How can an antibody grip a helical surface on which acidic and hydrophobic side chains lie side by side? Carboxylates are costly to take out of water unless they find hydrogen-bond donors or positive charges, while their nonpolar neighbors favor burial. That was the problem posed by this site on a histidine kinase from Gammaproteobacteria, whose sequence here may represent a single domain.

Target sequence: MSEHQHIDHDALAELRDVMEDEFVILVNTFLQDADDRLEQLRAGAASEDAEEVRKMAHSFKGSCINIGAPELAERCRTAEQRGRYGDLSDIHDCISAIEAELGAVRQELAHFRDG

Starting antibody Fv: VH: DVQLQESGPSLVKPSQTLSLTCSVTGDSITSRSWSWIRKFPGNRLEYMGYVFRDGRAIYNPSLKSRISITRDTSKNQYYLDLNSVTTEDTATYYCANFNHDYWGQGTLVTVSA VL: DIVLTQSPATLSVTPGNSVSLSCRASQSYTSLMHWYQQKSHESPRLLIKYASKLLSGIPSRFSGSGSGTDFTLSINSVETEDFGMYFCQQTTGFLATFGGGTKLEIK

Backbone model:
């Protein structure tokens, strides 16, 4: 039975074992980039720039997949779809959902980083 | 000191499977993750994939349908199989650890009729 | 897909002069950037990790800088043993991408 996971624990444990101090740097870089991308999504939404929303959400989704954050990636995919189809009517709800999941991901990544 | 050595054929015909072996000494292959990289004529490097310490593999999506990376822990070896090769697979093939600070010497594989 | 574009493709320099090699990423991913040297008939040699961390045993004339999409490898006062190929590489968790390389050659 699969549990709702904020991060892929098994994949991250293997990566941590291989990377040691590179893992800490990767996690810190991801978290800083995630904050920056969330700000860029908000700016794109505020300016009603659907293409900017699509681009930022697509890039953010890629980063989430690469760090092993599947639920955050799915929430980014939803925002990407809104930008792709030019329908931003619920985009602030999408961004709020991303922000909430990023908070959970941050806590779990910090736990892996700090041991 | 960790050492890696590639072995396998230097010539493979189109449509066949390219099979290479990496022999590892100085460490157990279960203690690290290991990768294959290739260098094409013209000096372009391409990451092909790697195998985790637990035996799972991850592949470059461009090769996903054709590539298999496996290992034999009793021989301390890991392997590359690349199916359905064409002349565009002609390259020098390297084995390396995940972080790429240990590399084999490289082996040139030519794909030609 | 992430593309790393290295420029220039070939850089001709007189020994003693300083050079900078560029690596530009097509997207700003969460990534760790590394630099390699490869001389003829040798395997690649890792020079710099994390954009700027010089590995032990690498001469101090090598340095790296950059963030986001723009990264630079600098060689202060090029020596004759420095000629060869230089590659950038990024890792984004489980994935790795190499740049196309810059050939450093004698002018």
């Amino acid at each position: 039975m699969s549990e709702h996971q904020h991060i892929d624990h098994d994949a991250l444990a293997e990566l941590r074992d291989v990377m040691e101090d590179e893992f800490v740097i990767l996690v810190n870089t991801f978290l800083q980039d995630a904050d920056d991308r969330l700000e860029q999504l908000r700016a794109g939404a505020a300016s009603e720039d659907a293409e900017e929303v699509r681009k930022m959400a697509h890039s953010f989704k890629g980063s989430c997949i690469n760090i092993g954050a599947p639920e955050l990636a799915e929430r980014c995919r939803t925002a990407e779809q809104r930008g792709r189809y030019g329908d931003l009517s619920d985009i602030h709800d999408c961004i709020s959902a991303i922000e909430a999941e990023l908070g959970a991901v941050r806590q779990e990544l910090a736990h892996f980083r700090d041991g | 000191d960790v050492q890696l050595q590639e072995s396998g054929p230097s010539l493979v015909k189109p449509s066949q499977t390219l099979s290479l072996t990496c022999s590892v000494t100085g460490d157990s292959i279960t203690s690290r993750s290991w990768s294959w990289i290739r260098k094409f004529p013209g000096n372009r490097l391409e990451y092909m994939g790697y195998v985790f310490r637990d035996g799972r593999a991850i592949y470059n999506p461009s090769l996903k349908s054709r590539i298999s990376i496996t290992r034999d822990t009793s021989k301390n070896q890991y392997y590359l199989d690349l199916n359905s090769v064409t002349t565009e697979d002609t390259a020098t093939y390297y084995c390396a650890n995940f972080n790429h600070d240990y590399w084999g010497q490289g082996t040139l594989v030519t794909v030609s009729a | 897909d992430i593309v790393l574009t290295q420029s220039p493709a070939t850089l001709s320099v007189t020994p003693g002069n300083s050079v900078s090699l560029s690596c530009r990423a097509s997207q700003s991913y969460t990534s760790l950037m590394h630099w390699y040297q490869q001389k003829s008939h040798e395997s690649p040699r890792l020079l710099i990790k994390y954009a700027s961390k010089l590995l032990s045993g690498i001469p101090s004339r090598f340095s790296g800088s950059g963030s986001g999409t723009d990264f630079t490898l600098s060689i202060n006062s090029v020596e004759t043993e420095d000629f060869g190929m230089y590659f950038c590489q990024q890792t984004t968790g489980f994935l790795a991408t190499f740049g196309g390389g810059t050939k450093l050659e004698i002018k």

All structures and outcomes here came from computational prediction, with no assay behind them. Residues are numbered sequentially along each chain, not by an antibody convention, and antibody residues are marked heavy or light.

In the starting model, heavy F52 and R53 lay against target E14 and D17. Heavy F98 and light L32 and F94 covered a hydrophobic patch formed by target L15, V18, M19, I25 and L26. Light K49 and Y50 engaged target E22, while light S28, T30 and T92 hydrogen-bonded to target R37, D33 and N66, respectively. This design served as the first lead.

With heavy R56→S / light L95→R, the antibody's predicted affinity fell. The original residues had only grazed target E14 and N66, respectively. The mutations removed a positive charge near an acid and introduced one near a neutral amide, but the variant could not be placed reliably on the target, leaving the cause open.

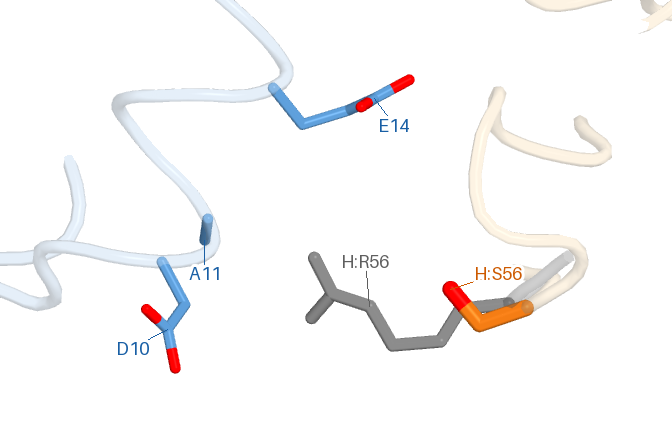
Heavy R56→S overlaid on the earlier pose near target D10, A11 and E14, with the old side chain gray, the new one orange and target residues blue. In every panel, a dashed line is a polar contact in that particular model; a bond that most other predictions lack is treated as absent in the text.

Carrying heavy S33→Y / heavy R53→S / light F94→L, the antibody was expected to bind less well. Heavy R53 had rested on target D17 and light F94 on target L15, while heavy S33 just reached target V18. Shrinking two contact residues and enlarging a marginal one may have spoiled the fit, though there was no dependable pose to inspect.

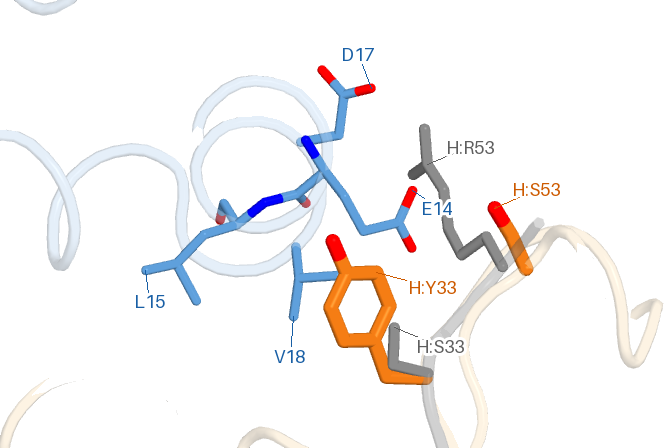
Heavy S33→Y / R53→S overlaid on the earlier pose near target E14, L15, D17 and V18.

Heavy F52→H / light M33→Y was modelled as a large improvement, and both mutations entered the current lead. Phenylalanine had leaned on target E14; histidine hydrogen-bonded to target D17 and packed against V18. A ring that can also donate a hydrogen bond suits this boundary between acidic and nonpolar surface.

Nearby, heavy R32 and R56 gained salt bridges to target E20 and E14, and heavy Y50 settled on target V18, although light Y50 lost its hydrogen bond to target E22. Light position 33 had no stable contact before or after, but an indirect contribution could not be excluded.

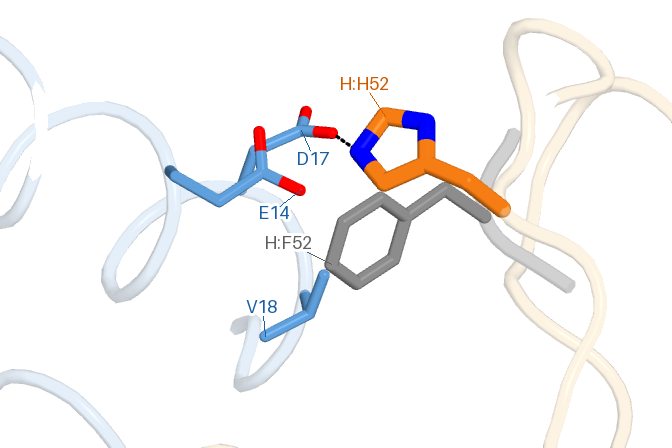
Heavy F52→H beside target E14, D17 and V18.

Relative to the current lead, heavy A57→T / heavy N99→L seemed to disfavor the modelled complex. Heavy position 57 stayed off the interface. Heavy N99 had hydrogen-bonded to the backbone of target M19 and packed on E22; leucine kept only the packing. Heavy F98 left target M19, heavy R32 lost its salt bridge, and contacts around target D17 rearranged, bringing in both heavy R56 and the like-charged heavy D54.

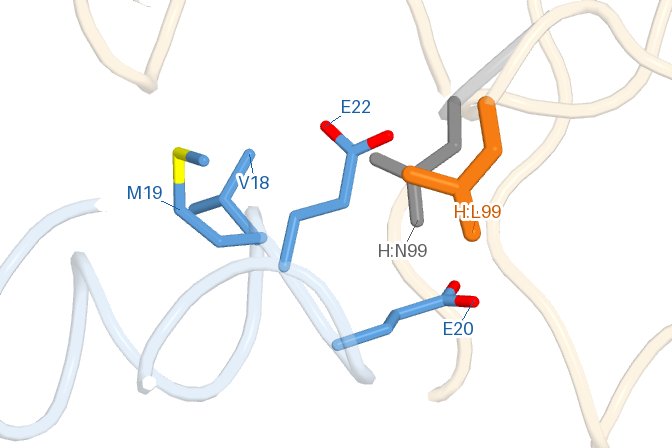
Heavy N99→L among target V18, M19, E20 and E22.

The predicted effect of heavy N99→V / light G93→E was strongly unfavorable. Valine cannot make asparagine's side-chain hydrogen bond, and glutamate put a charge where light G93 had skimmed hydrophobic target L15 and M19. Either could have been costly; the model found no trustworthy arrangement.

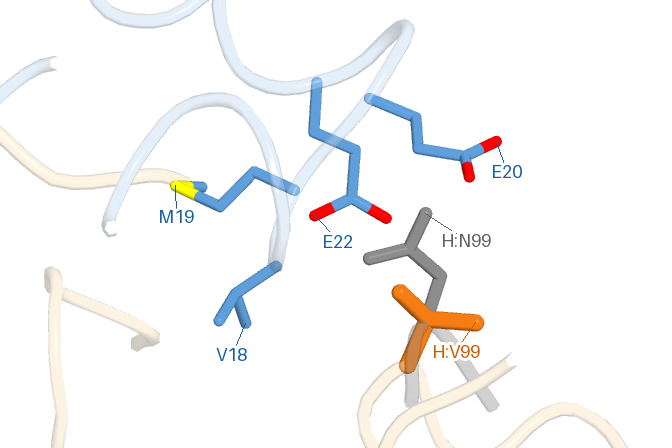
Heavy N99→V with target V18, M19, E20 and E22.

On introducing heavy R56→N / light L32→M, computed affinity dropped sharply. Neutral, shorter asparagine gave up the salt bridge to target E14, and methionine touched only target L26 where leucine had also covered I25. Light T30 lost hydrogen bonds to target D33 and S63, light Y29 left target S59, and heavy D101 came close to the like charge of target E22. Both ends of the interface had suffered, so neither mutation could be singled out.

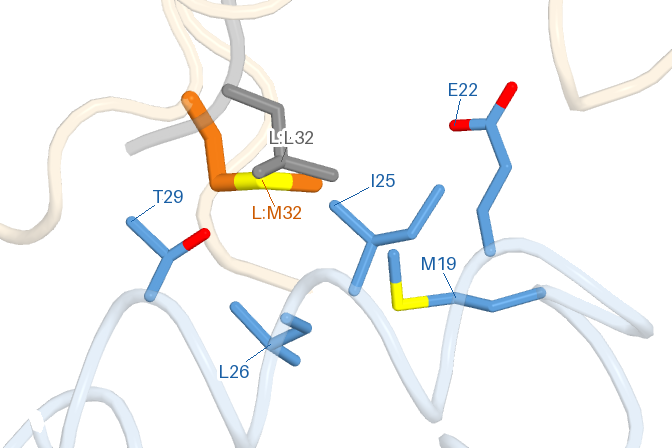
Light L32→M facing target M19, E22, I25, L26 and T29.

With heavy R32→S / light G93→Y in place, predicted binding was much weaker. Serine could not maintain the salt bridge to target E20. Tyrosine packed on target L15, but light F94 lost that same contact, light T92 left target N66, and heavy N99 lost its backbone partner. The new ring may have displaced its neighbors, and a restored hydrogen bond from light Y50 to target E22 did not compensate.

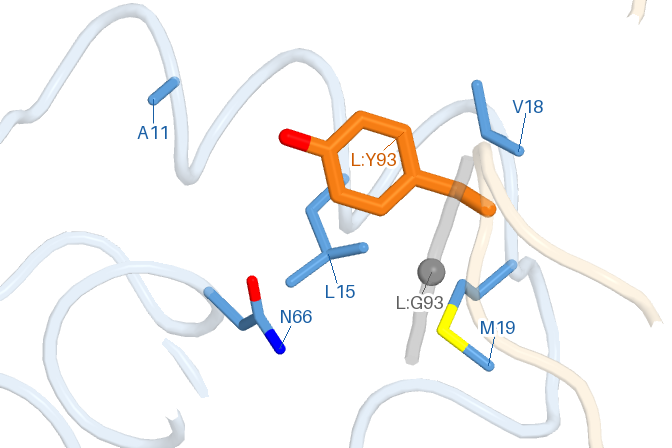
Light G93→Y near target L15, V18, M19 and N66.

Heavy R53→N / light S28→Y / light S31→H amounted to a severe predicted impairment. Heavy R53 had formed salt bridges with target D17 and E20 and a hydrogen bond to the D17 backbone; asparagine merely brushed D17. Light Y28 retained hydrogen bonding to target R37 and S59 and added packing, while light H31 remained marginal. Losing the arginine's network was a plausible cause, although light L32 also slipped off target I25.

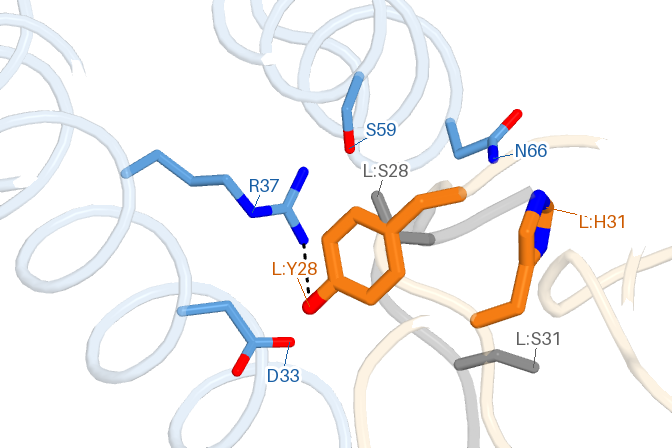
Light S28→Y / S31→H with target D33, R37, S59 and N66.

Against the current lead, heavy N99→L alone appeared to weaken the modelled complex. Leucine packed against target M19, E20 and E22, but the hydrogen bond to the M19 backbone vanished, and heavy F98 again lost M19. This isolated mutation suggested that broader nonpolar contact was a poor exchange for an amide that satisfied the target's backbone.

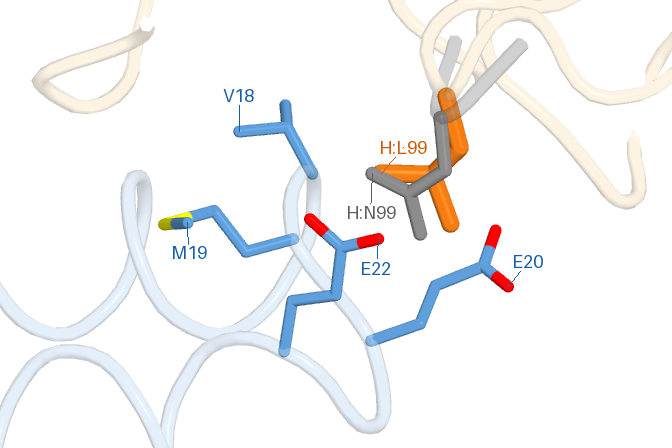
Heavy N99→L beside target V18, M19, E20 and E22.

For heavy N99→G / light T30→S / light L32→D, the expected effect on binding was very unfavorable. The mutations removed that amide, trimmed a threonine that had packed on target T29 and F30, and put a carboxylate in place of the leucine covering target I25 and L26. Burying an acid there would be expensive, but without a credible pose this remained an inference.

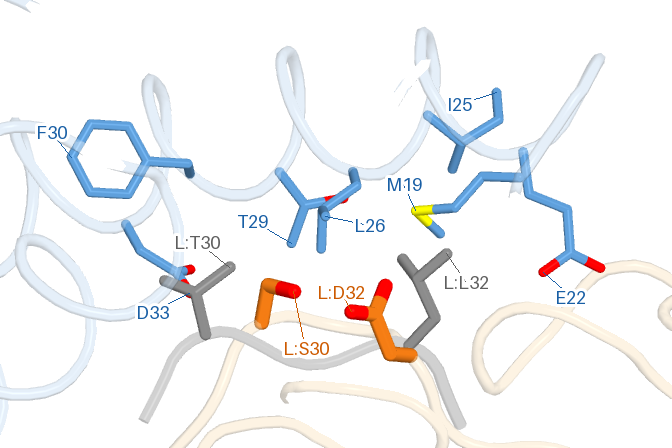
Light T30→S / L32→D overlaid on the earlier pose near target I25, L26, T29, F30 and D33.

Through light A51→I, predicted affinity rose, and the mutation was carried forward. Neither alanine nor isoleucine held a contact with the target, yet light S28 gained a backbone hydrogen bond to target S59. The larger side chain may have adjusted the neighboring CDR-L1 loop; its own contacts did not explain the gain.

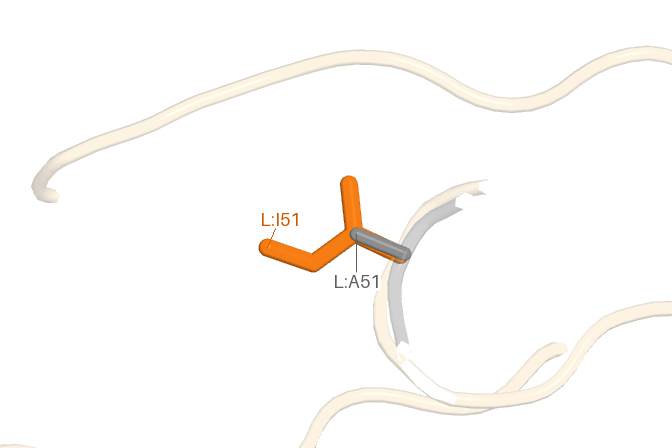
Light A51→I, with no target residue close enough to be drawn.

Given heavy S31→G, the antibody was expected to bind about as well as before, and the current lead stood. Serine and glycine both just grazed target E20, so the hydroxyl apparently contributed little.

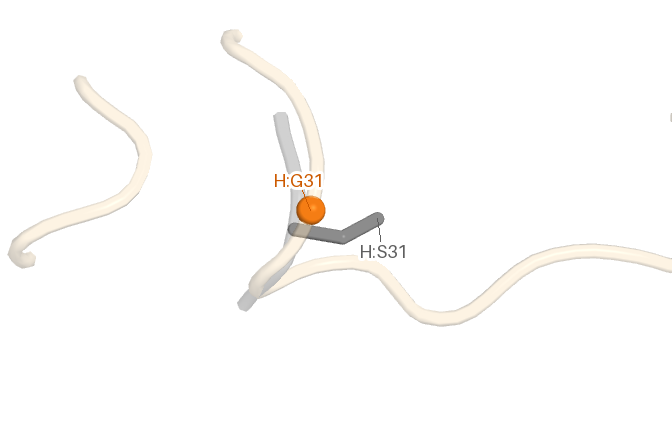
Heavy S31→G, with no target residue near enough to show.

Heavy R32→K / heavy Y50→V / light G93→A came out as a major computed setback. Lysine kept the charge but not the salt bridge to target E20, and valine no longer reached target V18. Alanine packed on target L15, while light T92 lost target N66 and heavy N99 lost its hydrogen bond, just as with tyrosine at light 93. Even a methyl group might have crowded that spot, although both variants also altered heavy R32.

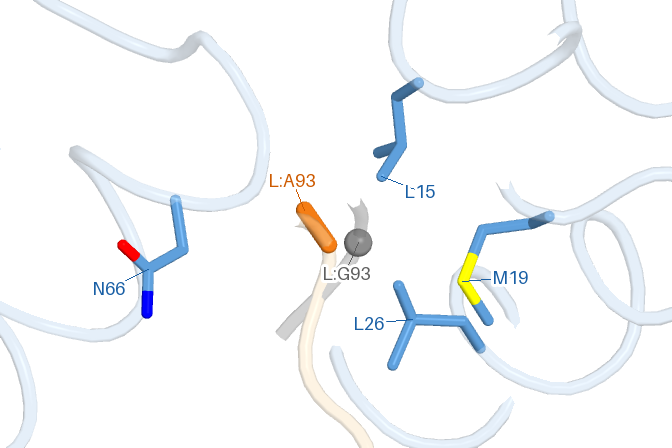
Light G93→A among target L15, M19, L26 and N66.

Compared with the current lead, heavy F98→I / light L32→M / light Y50→R was predicted to disfavor the complex strongly. The original residues had together covered target V18, M19, E22, I25 and L26. Arginine might seem a natural partner for target E22, but this variant reshaped much of the hydrophobic contact at once, and its placement was too uncertain to show any such pairing.

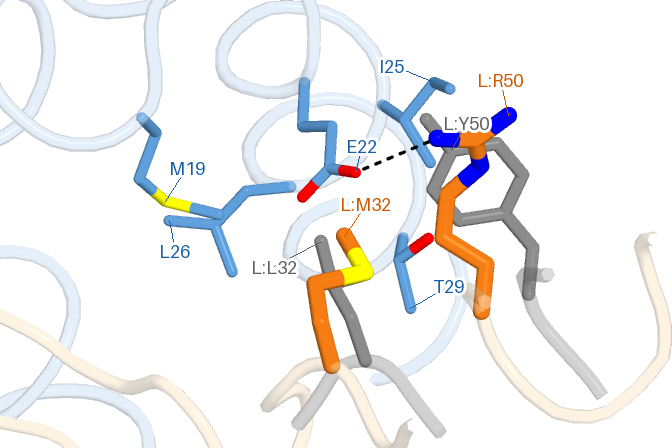
Light L32→M / Y50→R with target M19, E22, I25, L26 and T29.

The modelled effect of light Y29→V / light T92→Q was markedly unfavorable. Tyrosine had lain across target S59 and G62, small residues that let a ring approach the helix closely, and threonine had fitted against target N66. A shorter valine and a longer glutamine may have matched this surface poorly, but no reliable pose emerged.

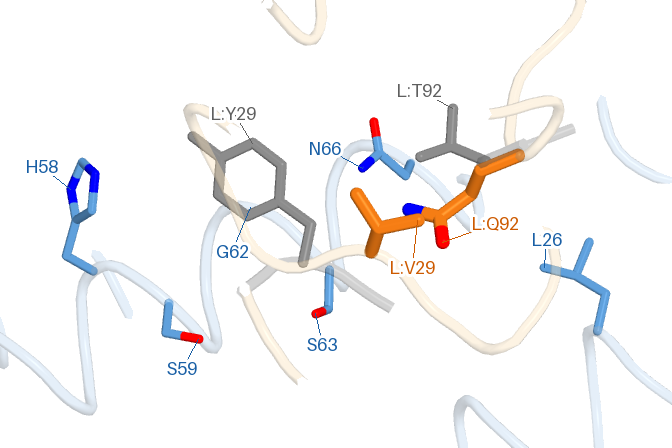
Light Y29→V / T92→Q near target H58, S59, G62, S63 and N66.

With heavy S31→G / heavy I58→N / light S31→A, computed affinity increased, and all three joined the current lead. The heavy positions gave up faint contacts with target E20 and E14, light A31 lightly touched target L26 as well as T29, and heavy Y50 gained a hydrogen bond to target E14. Because heavy S31→G alone had been neutral, the gain probably involved one or both of its companions.

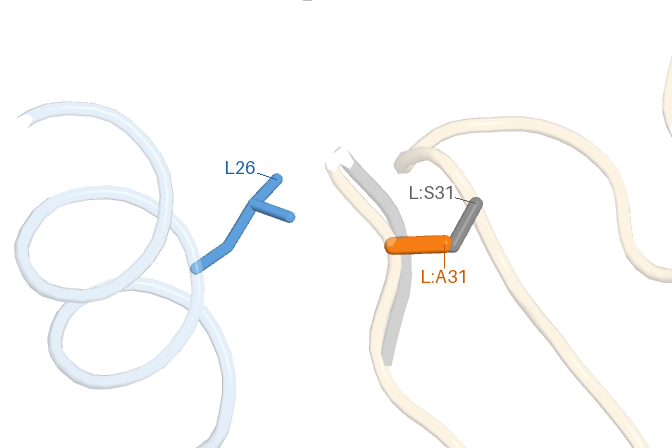
Light S31→A beside target L26.

Bearing light T30→N / light Y50→T / light G93→S, the antibody was predicted to bind far less well. Asparagine kept the packing at light 30 but lost threonine's side-chain hydrogen bonds to target D33 and S63. Light T50 reached target I25 but not E22, and heavy N99 lost its hold on target M19 and E22. New contacts from light S93 to target N66 evidently did not make up the difference.

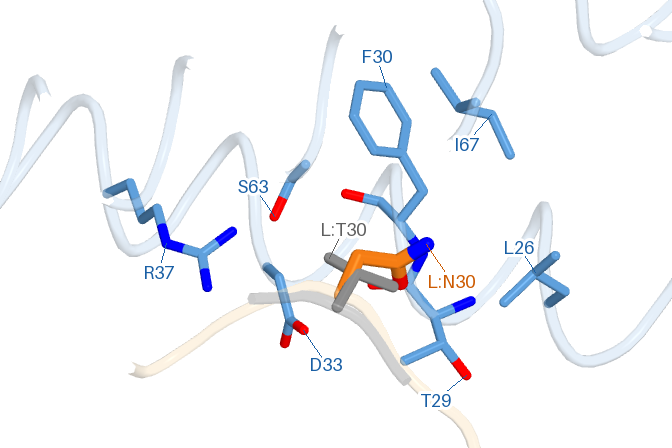
Light T30→N near target T29, F30, D33, R37 and S63.

The best design overall therefore combined heavy S31→G / F52→H / I58→N with light S31→A / M33→Y / A51→I. It was predicted to bind far better than the starting antibody, with a confidently modelled interface.

Final antibody Fv: VH: DVQLQESGPSLVKPSQTLSLTCSVTGDSITGRSWSWIRKFPGNRLEYMGYVHRDGRANYNPSLKSRISITRDTSKNQYYLDLNSVTTEDTATYYCANFNHDYWGQGTLVTVSA VL: DIVLTQSPATLSVTPGNSVSLSCRASQSYTALYHWYQQKSHESPRLLIKYISKLLSGIPSRFSGSGSGTDFTLSINSVETEDFGMYFCQQTTGFLATFGGGTKLEIK

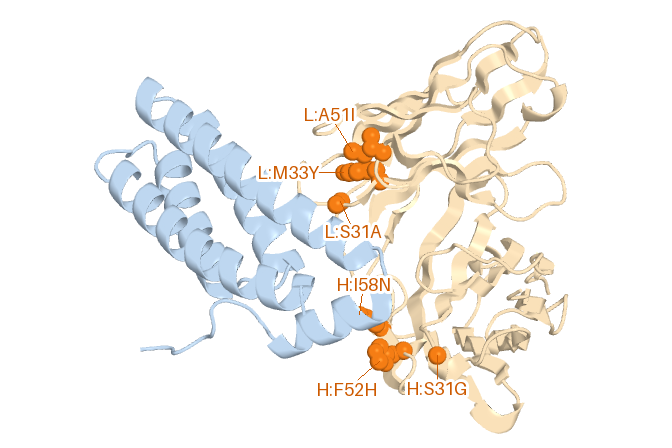
The whole final complex, with the target pale blue, the antibody pale orange and side chains that differ from the start as orange spheres.

For this target, the predictions favored nonpolar cover bordered by well-placed polar partners. Target E14 and D17 were served by arginines at heavy 53 and 56 and hydrogen-bonding rings at heavy 50 and 52. Target E22 paired with light K49 and H34. Heavy 99 favored an amide able to reach the target M19 backbone, the clearest single-position lesson.

The hydrophobic patch suited aromatic rings at heavy 98, light 50 and light 94, with leucine at light 32. Beyond it, light T30 combined packing with hydrogen bonds to target D33 and S63, light S28 held target R37 and S59, light Y29 lay over target S59 and G62, and compact light T92 met target N66.

The predictions argued against shortening the interface arginines, putting acids against the hydrophobic patch, or enlarging light G93, though that evidence came from combined mutations. They favored preserving the established contacts and exploring the margins, including positions such as light 51 that made no steady contact with the target.